# Side-chain swaps in a nanobody against a RimM domain

A glutamate on one strand of the target, met by two tyrosines and a leucine from the starting nanobody, marks this site on a bacterial RimM N-terminal domain-containing protein.

Target sequence: MSLISIGIVQKPHGVRGELKIFPKTDFIKERFKKGQVVQFQLNGKTTELVIETTRMHKGSVLIKFEGLNSLNDVEFFHKGELFVPRDEMHELPRR

Starting nanobody: QVQLQESGGGLVQAGGSLRLSCAVSGITFDIPLMYWYRQAPGKQRELVAIITNSGRTKYADSAKGRFTISRDNTKNTVYLQMDNLKPEDTAVYYCNALGGGEQYWGQGTQVTVSS

Here is the predicted structure of the unmutated complex.
């Protein structure tokens, strides 16, 4: 299965599980929608996570994953990379 | 040390049911996410289901409507109820937990569905 990088976790935002993301895609609304299953990769390990919310805050993309509700839940996510499966709808360039 | 132990696998006729269990021991922190994966011979491991510590669930398309993930937080145990089993569900089923910044895997339990 081919994977597309959509962002890198920079740091926690606040104490309720939000993470500041450096996006690696122009399709932020499409790639970071509620319910999207993403693969989180860090230090050679892969975990599936489900996006709960995405919002813009002071020019940054903030993501919260379902079930990860506190700073303790996400404090080790720094530098992790987020991937989604390649699909034809998101792979088609604009013409 | 953290250990995950699956049980409940076995041989079952098509159309039958199995309930898998996965007990987590040796943990000193909350487990926000628990998972079931499966791997059939010659295939890549695939996600089956996810459950949060609050009970929210997500299923792979192949599992929707037939499989139910649940958990008992007082026992740190996750379950997978598998109904209406098909031969294509034959695989080793793995439990996985995310907590404390780490993933933990069980050794797997074999499920074999005869036609």
């Amino acid at each position: 299965m081919s994977l597309i990088s959509i962002g890198i976790v920079q740091k926690p935002h606040g104490v309720r599980g939000e993470l500041k993301i450096f996006p690696k895609t122009d399709f932020i609304k499409e790639r970071f929608k509620k319910g999207q299953v993403v693969q989180f990769q860090l230090n050679g390990k892969t975990t599936e996570l489900v996006i709960e919310t995405t919002r813009m805050h002071k020019g940054s993309v903030l993501i919260k994953f379902e079930g990860l509700n506190s700073l303790n839940d996400v404090e080790f996510f720094h530098k992790g990379e987020l991937f989604v499966p390649r699909d034809e709808m998101h792979e088609l360039p604009r013409r | 040390q953290v250990q995950l132990q699956e049980s409940g696998g076995g041989l079952v006729q098509a159309g039958g049911s199995l309930r898998l269990s996965c007990a987590v021991s040796g943990i000193t922190f909350d487990i926000p996410l628990m998972y079931w994966y499966r791997q059939a011979p010659g295939k890549q491991r695939e996600l089956v289901a996810i459950i949060t510590n609050s009970g929210r669930t997500k299923y792979a398309d192949s599992a929707k409507g037939r499989f139910t993930i649940s958990r008992d937080n007082t026992k740190n145990t996750v379950y997978l109820q598998m109904d209406n089993l098909k031969p294509e569900d034959t695989a080793v089923y793995y439990c996985n937990a995310l907590g404390g910044g780490e993933q933990y895997w069980g050794q797997g339990t074999q499920v074999t569905v005869s036609s």

That glutamate is Glu48, with each chain numbered sequentially and no antibody scheme applied. The binder also touches a target loop carrying Glu66, Gly67 and Leu68. All structures and binding changes here are computed predictions, not measurements. Each mutant is built on the current lead, the best design so far, and compared with it.

Mutant 1. Binder Leu33 in CDR1 rests against target Leu68, while Arg56 in CDR2 forms a salt bridge with target Glu66 and lies near Lys34. How does L33W+R56Y alter the way the binder recognises the target? Result: Predicted recognition worsens sharply, and the starting design stays. No reliable pose emerges. Tryptophan may be too bulky and tyrosine cannot keep the salt bridge, but their effects are not separated.

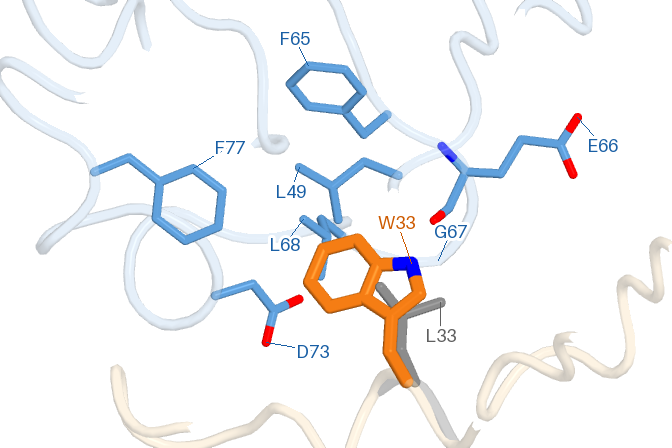
L33W laid onto the earlier pose near target Leu49 and Leu68, with the old side chain gray, the new one orange and target residues blue. Here and below, any dashes link polar atoms that lie close in one sampled model; a bond that most other predictions lack is treated as absent in the text.

Mutant 2. Binder Leu33 contacts target Leu68, and Tyr35 in CDR1 lies against target Glu48 and hydrogen bonds to its backbone. Judge L33P+Y35I: does binding drop? Result: Yes, predicted binding drops steeply, and neither swap is kept. The binder cannot be placed with confidence. Isoleucine lacks the hydrogen-bonding hydroxyl, and proline may distort CDR1.

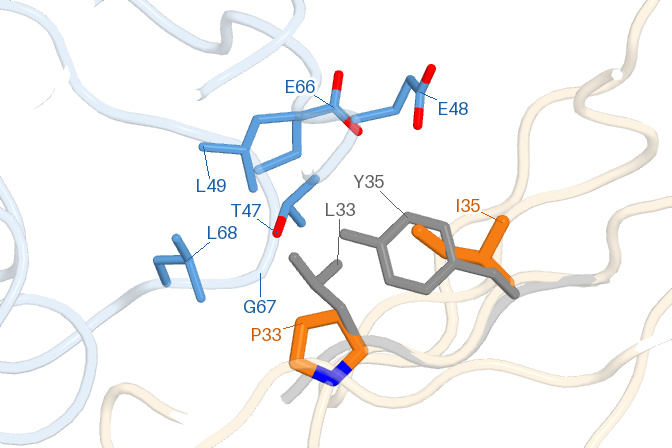
L33P+Y35I laid onto the earlier pose near target Glu48 and Leu68.

Mutant 3. Binder Gly100 in CDR3 only grazes target Phe76. Would ordering G100R give a better binder than the current lead? Result: Yes, a better binder is predicted, and G100R is carried forward. Arg100 brushes target Asn72 and Phe76, while binder Tyr35 gains a hydrogen bond to target Thr47. The arginine's faint contacts do not explain the gain, which may be indirect.

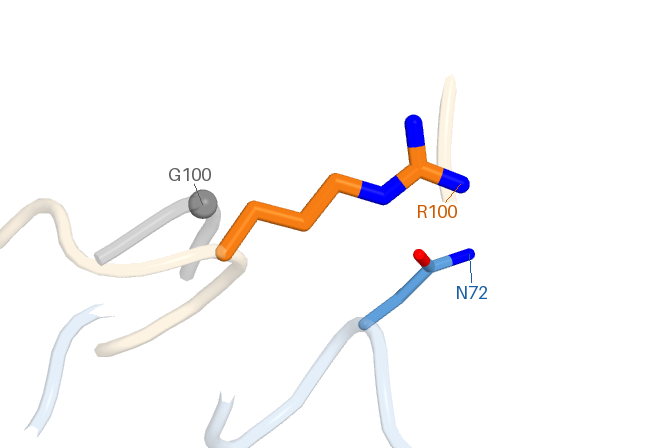
G100R with target Asn72.

Mutant 4. Binder Asp30 in CDR1 makes no lasting contact with the target. True or false: D30S strengthens binding. Result: False; modelled binding gets weaker, so Asp30 stays. Serine makes no lasting contact either, leaving the loss unexplained by the interface.

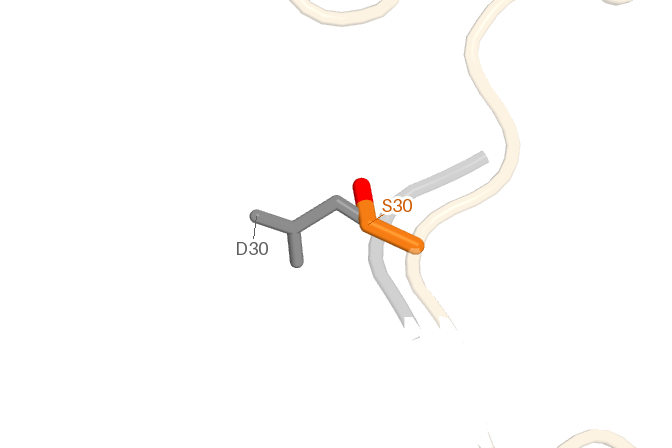
D30S, with no target residue close enough to be drawn.

Mutant 5. Binder Pro32 in CDR1 sits against target Leu68, and Tyr35 now hydrogen bonds to target Thr47 as well as the Glu48 backbone. What consequence does P32Q+Y35R have for binding? Result: Predicted binding becomes much weaker, and the current lead stands. There is no dependable pose to inspect. Arginine might seem suited to a nearby glutamate, but trading two rings for flexible polar chains may sacrifice the fit.

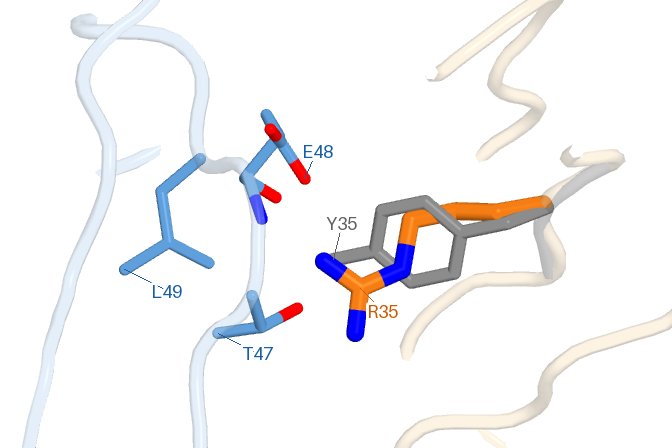
Y35R laid onto the earlier pose near target Thr47, Glu48 and Leu49.

Mutant 6. Binder Asn53 in CDR2 has no steady partner, and Leu98 in CDR3 only skims target Thr47 and Leu49. Were the binder to carry N53R+L98F, how would it fare? Result: It is predicted to fare better and becomes the current lead. Arg53 forms a salt bridge with Asp73 on a target helix, and Phe98 settles against target Thr47 and Phe77. Binder Tyr35 loses its bond to Thr47, and framework Tyr37 its packing against Glu48. The new charge pair and aromatic contact plausibly outweigh those losses, though neither swap can be credited alone.

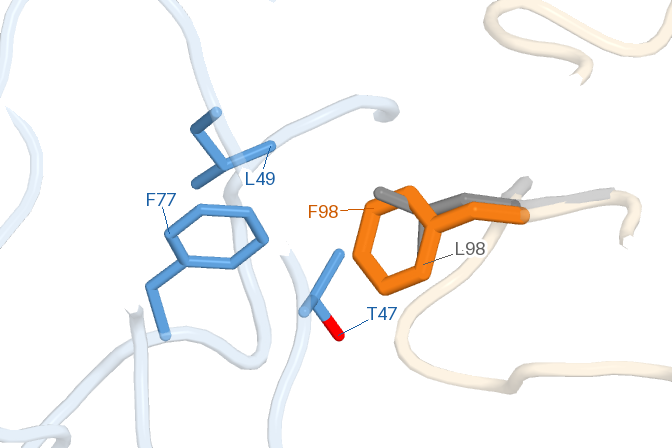
L98F with target Thr47, Leu49 and Phe77.

Mutant 7. In the current lead, binder Arg56 makes only glancing contact with target Glu66. How does R56T alter recognition? Result: Predicted recognition is about the same, and Arg56 is retained. Thr56 lies against Glu66 and hydrogen bonds to it. Binder Leu33 also gains contact with target Leu49, and binder Ile50 with target Val37 and Val50. A small polar side chain appears adequate here, but the added contacts bring no clear benefit.

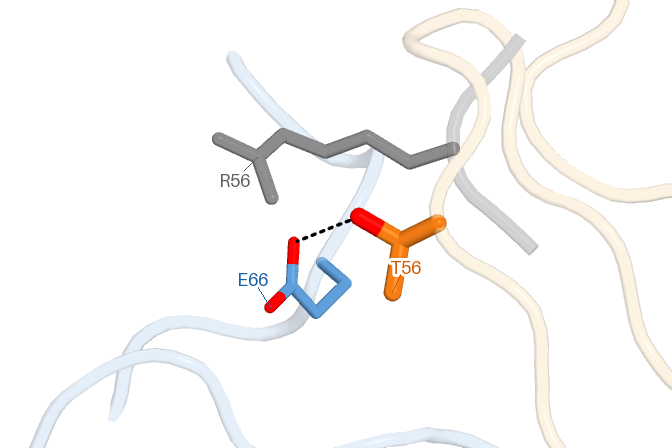
R56T with target Glu66.

Mutant 8. Binder Leu33 leans on target Leu68, while Gly101 in CDR3 scarcely reaches target Phe76. Judge L33V+G101L: does binding drop? Result: Yes, computed binding drops, and the pair is set aside. Leu101 nestles among target Phe40, Leu42, Phe76 and Phe77. Binder Ile50 gains contact with target Val37 and Val50, and binder Arg53 bonds to the Gly67 backbone. Val33, however, only grazes Glu66 and Leu68. The shorter valine may cost more than the new contacts return, or losing glycine may strain CDR3.

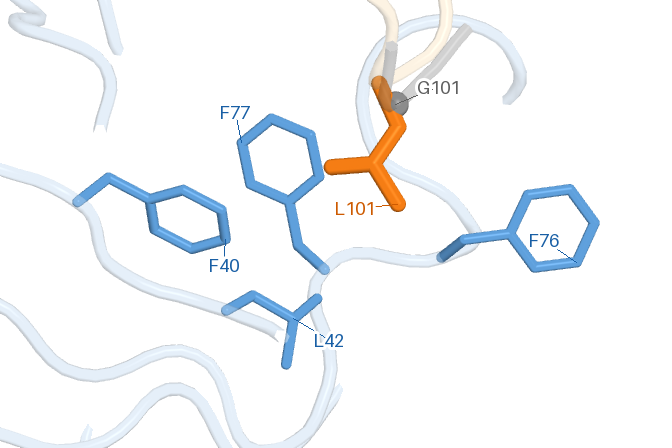
G101L with target Phe40, Leu42, Phe76 and Phe77.

Mutant 9. Binder Arg56 and Gly101 lightly touch target Glu66 and Phe76, respectively. Would ordering R56E+G101T give a better binder? Result: No, a far worse binder is predicted, so the current lead stays. No trustworthy pose is found. Glu56 may repel Glu66, and threonine may restrict a loop that needs glycine's flexibility.

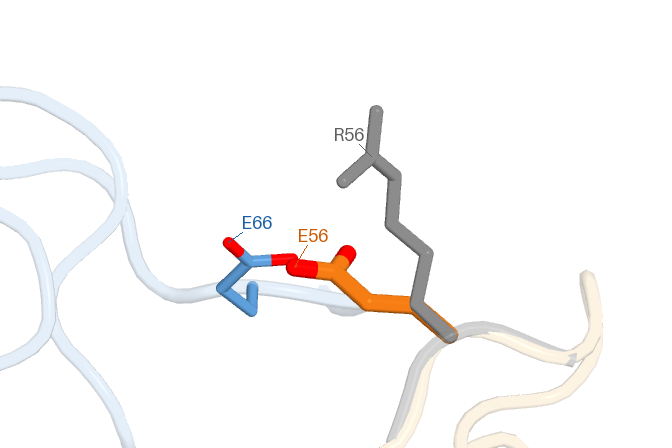
R56E laid onto the earlier pose near target Glu66.

Mutant 10. Binder Phe98 rests on target Thr47 and Phe77. True or false: F98Y strengthens binding. Result: False; predicted binding is essentially unchanged, and Phe98 remains. Tyr98 meets the same partners, suggesting that the ring does the packing and the hydroxyl is merely tolerated.

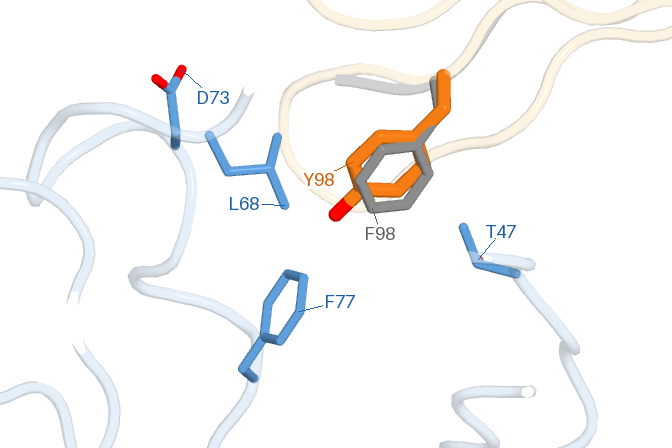
F98Y with target Thr47, Leu68, Asp73 and Phe77.

Mutant 11. Binder Tyr35 lies against target Glu48 and hydrogen bonds to its backbone. What consequence does Y35H have for binding? Result: Modelled binding becomes weaker, and tyrosine is kept. His35 preserves the backbone bond but loses the packing. Binder Ile50 now contacts Glu48, while Gln103 in CDR3 loses its packing against target Thr47. The hydrogen bond alone seems insufficient without tyrosine's larger ring.

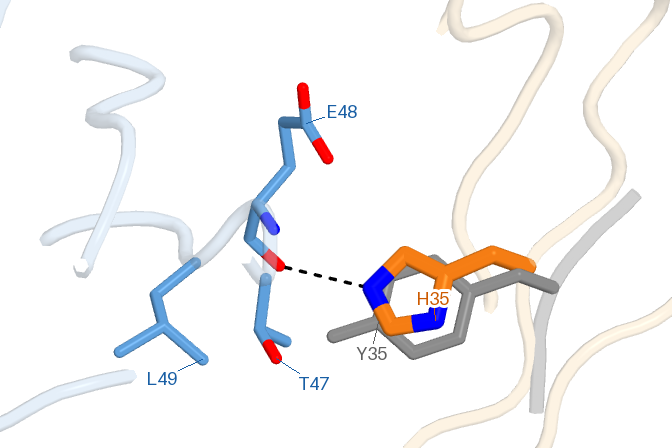
Y35H with target Thr47, Glu48 and Leu49.

Mutant 12. Binder Tyr35 holds target Glu48, and binder Arg53 pairs with target Asp73. Were the binder to carry Y35L+R53L, how would it fare? Result: It is expected to fare far worse than the current lead and is dropped. Its placement on the target is uncertain. Leucine side chains can supply neither the hydrogen bond nor the salt bridge, and either loss could contribute.

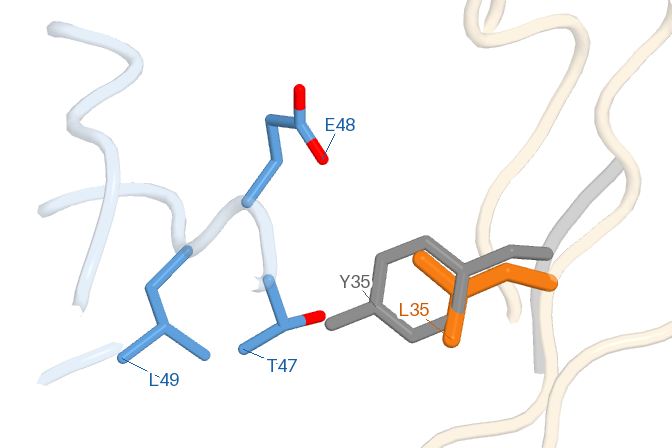
Y35L with target Thr47, Glu48 and Leu49.

Mutant 13. Binder Leu33 makes a nonpolar contact with target Leu68. How does L33H alter recognition? Result: Predicted recognition worsens greatly, and the swap is discarded. No convincing pose remains. This single swap shows how sensitive position 33 is, probably because a flat, polar ring fits poorly against Leu68.

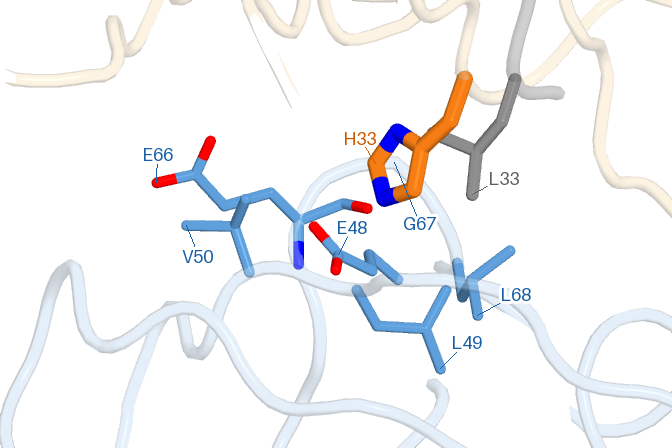
L33H with target Leu49, Glu66, Gly67 and Leu68.

Mutant 14. Binder Leu33 touches target Leu68, and Thr52 in CDR2 sits against target Glu66 and Gly67. Judge L33I+T52S: does binding drop? Result: No, predicted binding climbs, and this becomes the current lead. Ile33 keeps the Leu68 contact, and Ser52 rests on Glu66 alone. Binder Arg53 gains a hydrogen bond to the Gly67 backbone, and Arg56 now presses against Glu66. Isoleucine preserves leucine's size and nonpolar character, while the smaller serine may let CDR2 settle closer. The credit belongs to the pair.

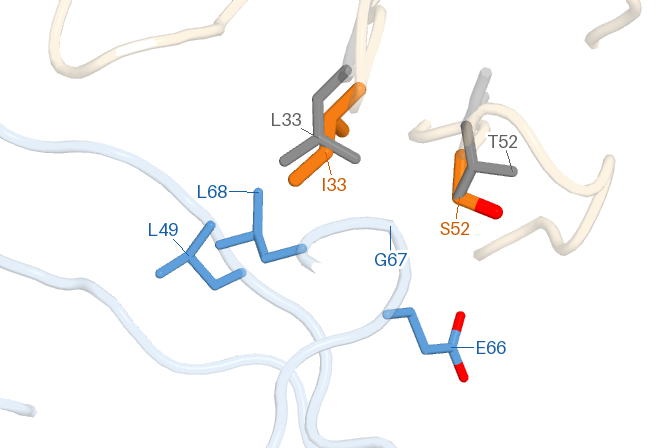
L33I+T52S with target Leu49, Glu66, Gly67 and Leu68.

Mutant 15. Binder Ile33 now lies against target Leu68. Would ordering I33E give a better binder? Result: No, a much worse binder is predicted, and Ile33 stays. The complex has no reliable pose. Glutamate would probably bury a charge against Leu68, close to the target's acidic Glu48 and Glu66.

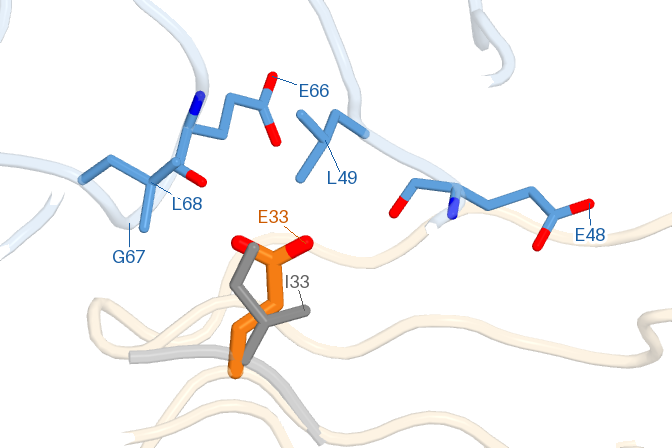
I33E laid onto the earlier pose near target Glu48, Glu66 and Leu68.

Mutant 16. Binder Lys58 in CDR2 hydrogen bonds to the backbone of target Gly35 and lies along Gly35, Val37 and Val50. Binder Phe98 contacts target Thr47, Leu68 and Phe77. True or false: K58Y+F98L strengthens binding. Result: False; predicted binding gets weaker, and neither swap is kept. Tyr58 retains only Val50, and Leu98 only Thr47. Binder Ser52 and Ser54 gain hydrogen bonds to target Glu66, apparently too little to offset the lost packing and backbone bond.

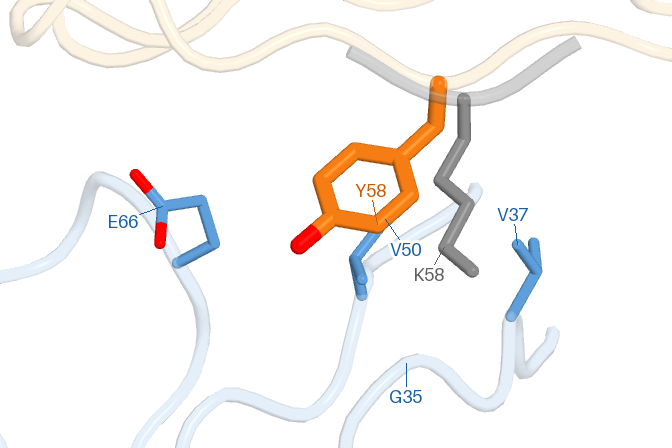
K58Y with target Gly35, Val37, Val50 and Glu66.

The best design overall is mutant 14, which carries L33I+T52S+N53R+L98F+G100R relative to the start. It is predicted to bind far better than the starting nanobody, with a confidently modelled interface.

Final sequence: QVQLQESGGGLVQAGGSLRLSCAVSGITFDIPIMYWYRQAPGKQRELVAIISRSGRTKYADSAKGRFTISRDNTKNTVYLQMDNLKPEDTAVYYCNAFGRGEQYWGQGTQVTVSS

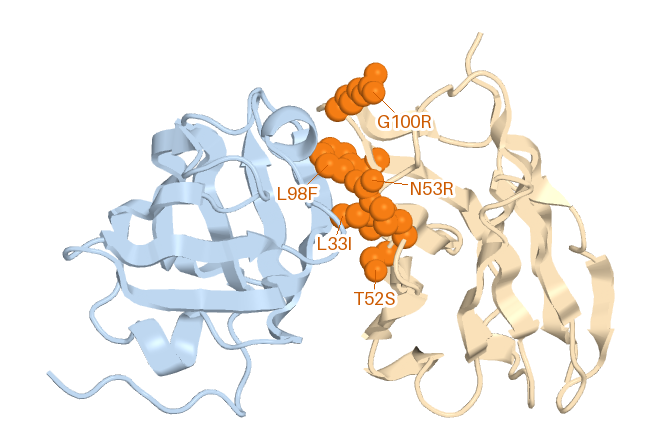
The whole final complex, with the target pale blue, the binder pale orange and the side chains that differ from the start as orange spheres.

The predictions favor a binder that holds both the target's Glu48 strand and its Leu68 loop. Along the strand, binder Tyr35 supplies packing and a backbone hydrogen bond, while framework Tyr37 bonds to Glu48 and Leu47 rests against it. Binder Glu102 pairs with target Lys45, and Gln103 bonds to Thr47 and the Thr46 backbone. Of these binder positions only 35 is varied, and every mutant lacking its tyrosine fares worse.

Against target Leu68, the predictions favor leucine or isoleucine at binder position 33, beside Pro32. They also favor an aromatic ring at 98 for target Thr47 and Phe77, arginine at 53 for Asp73, a small serine at 52 for Glu66, and lysine at 58 for the Gly35 backbone, although these preferences rest largely on paired swaps. Position 56 accepts arginine or threonine, and Arg100 helps despite little direct contact.

The predictions argue against polar or acidic side chains at 33 and against replacing Asp30 with serine. Less certainly, since other swaps accompany them, they disfavor tryptophan, proline or valine at 33, glutamate or tyrosine at 56, and replacing Gly101. Extra contacts alone do not ensure better predicted binding to this target.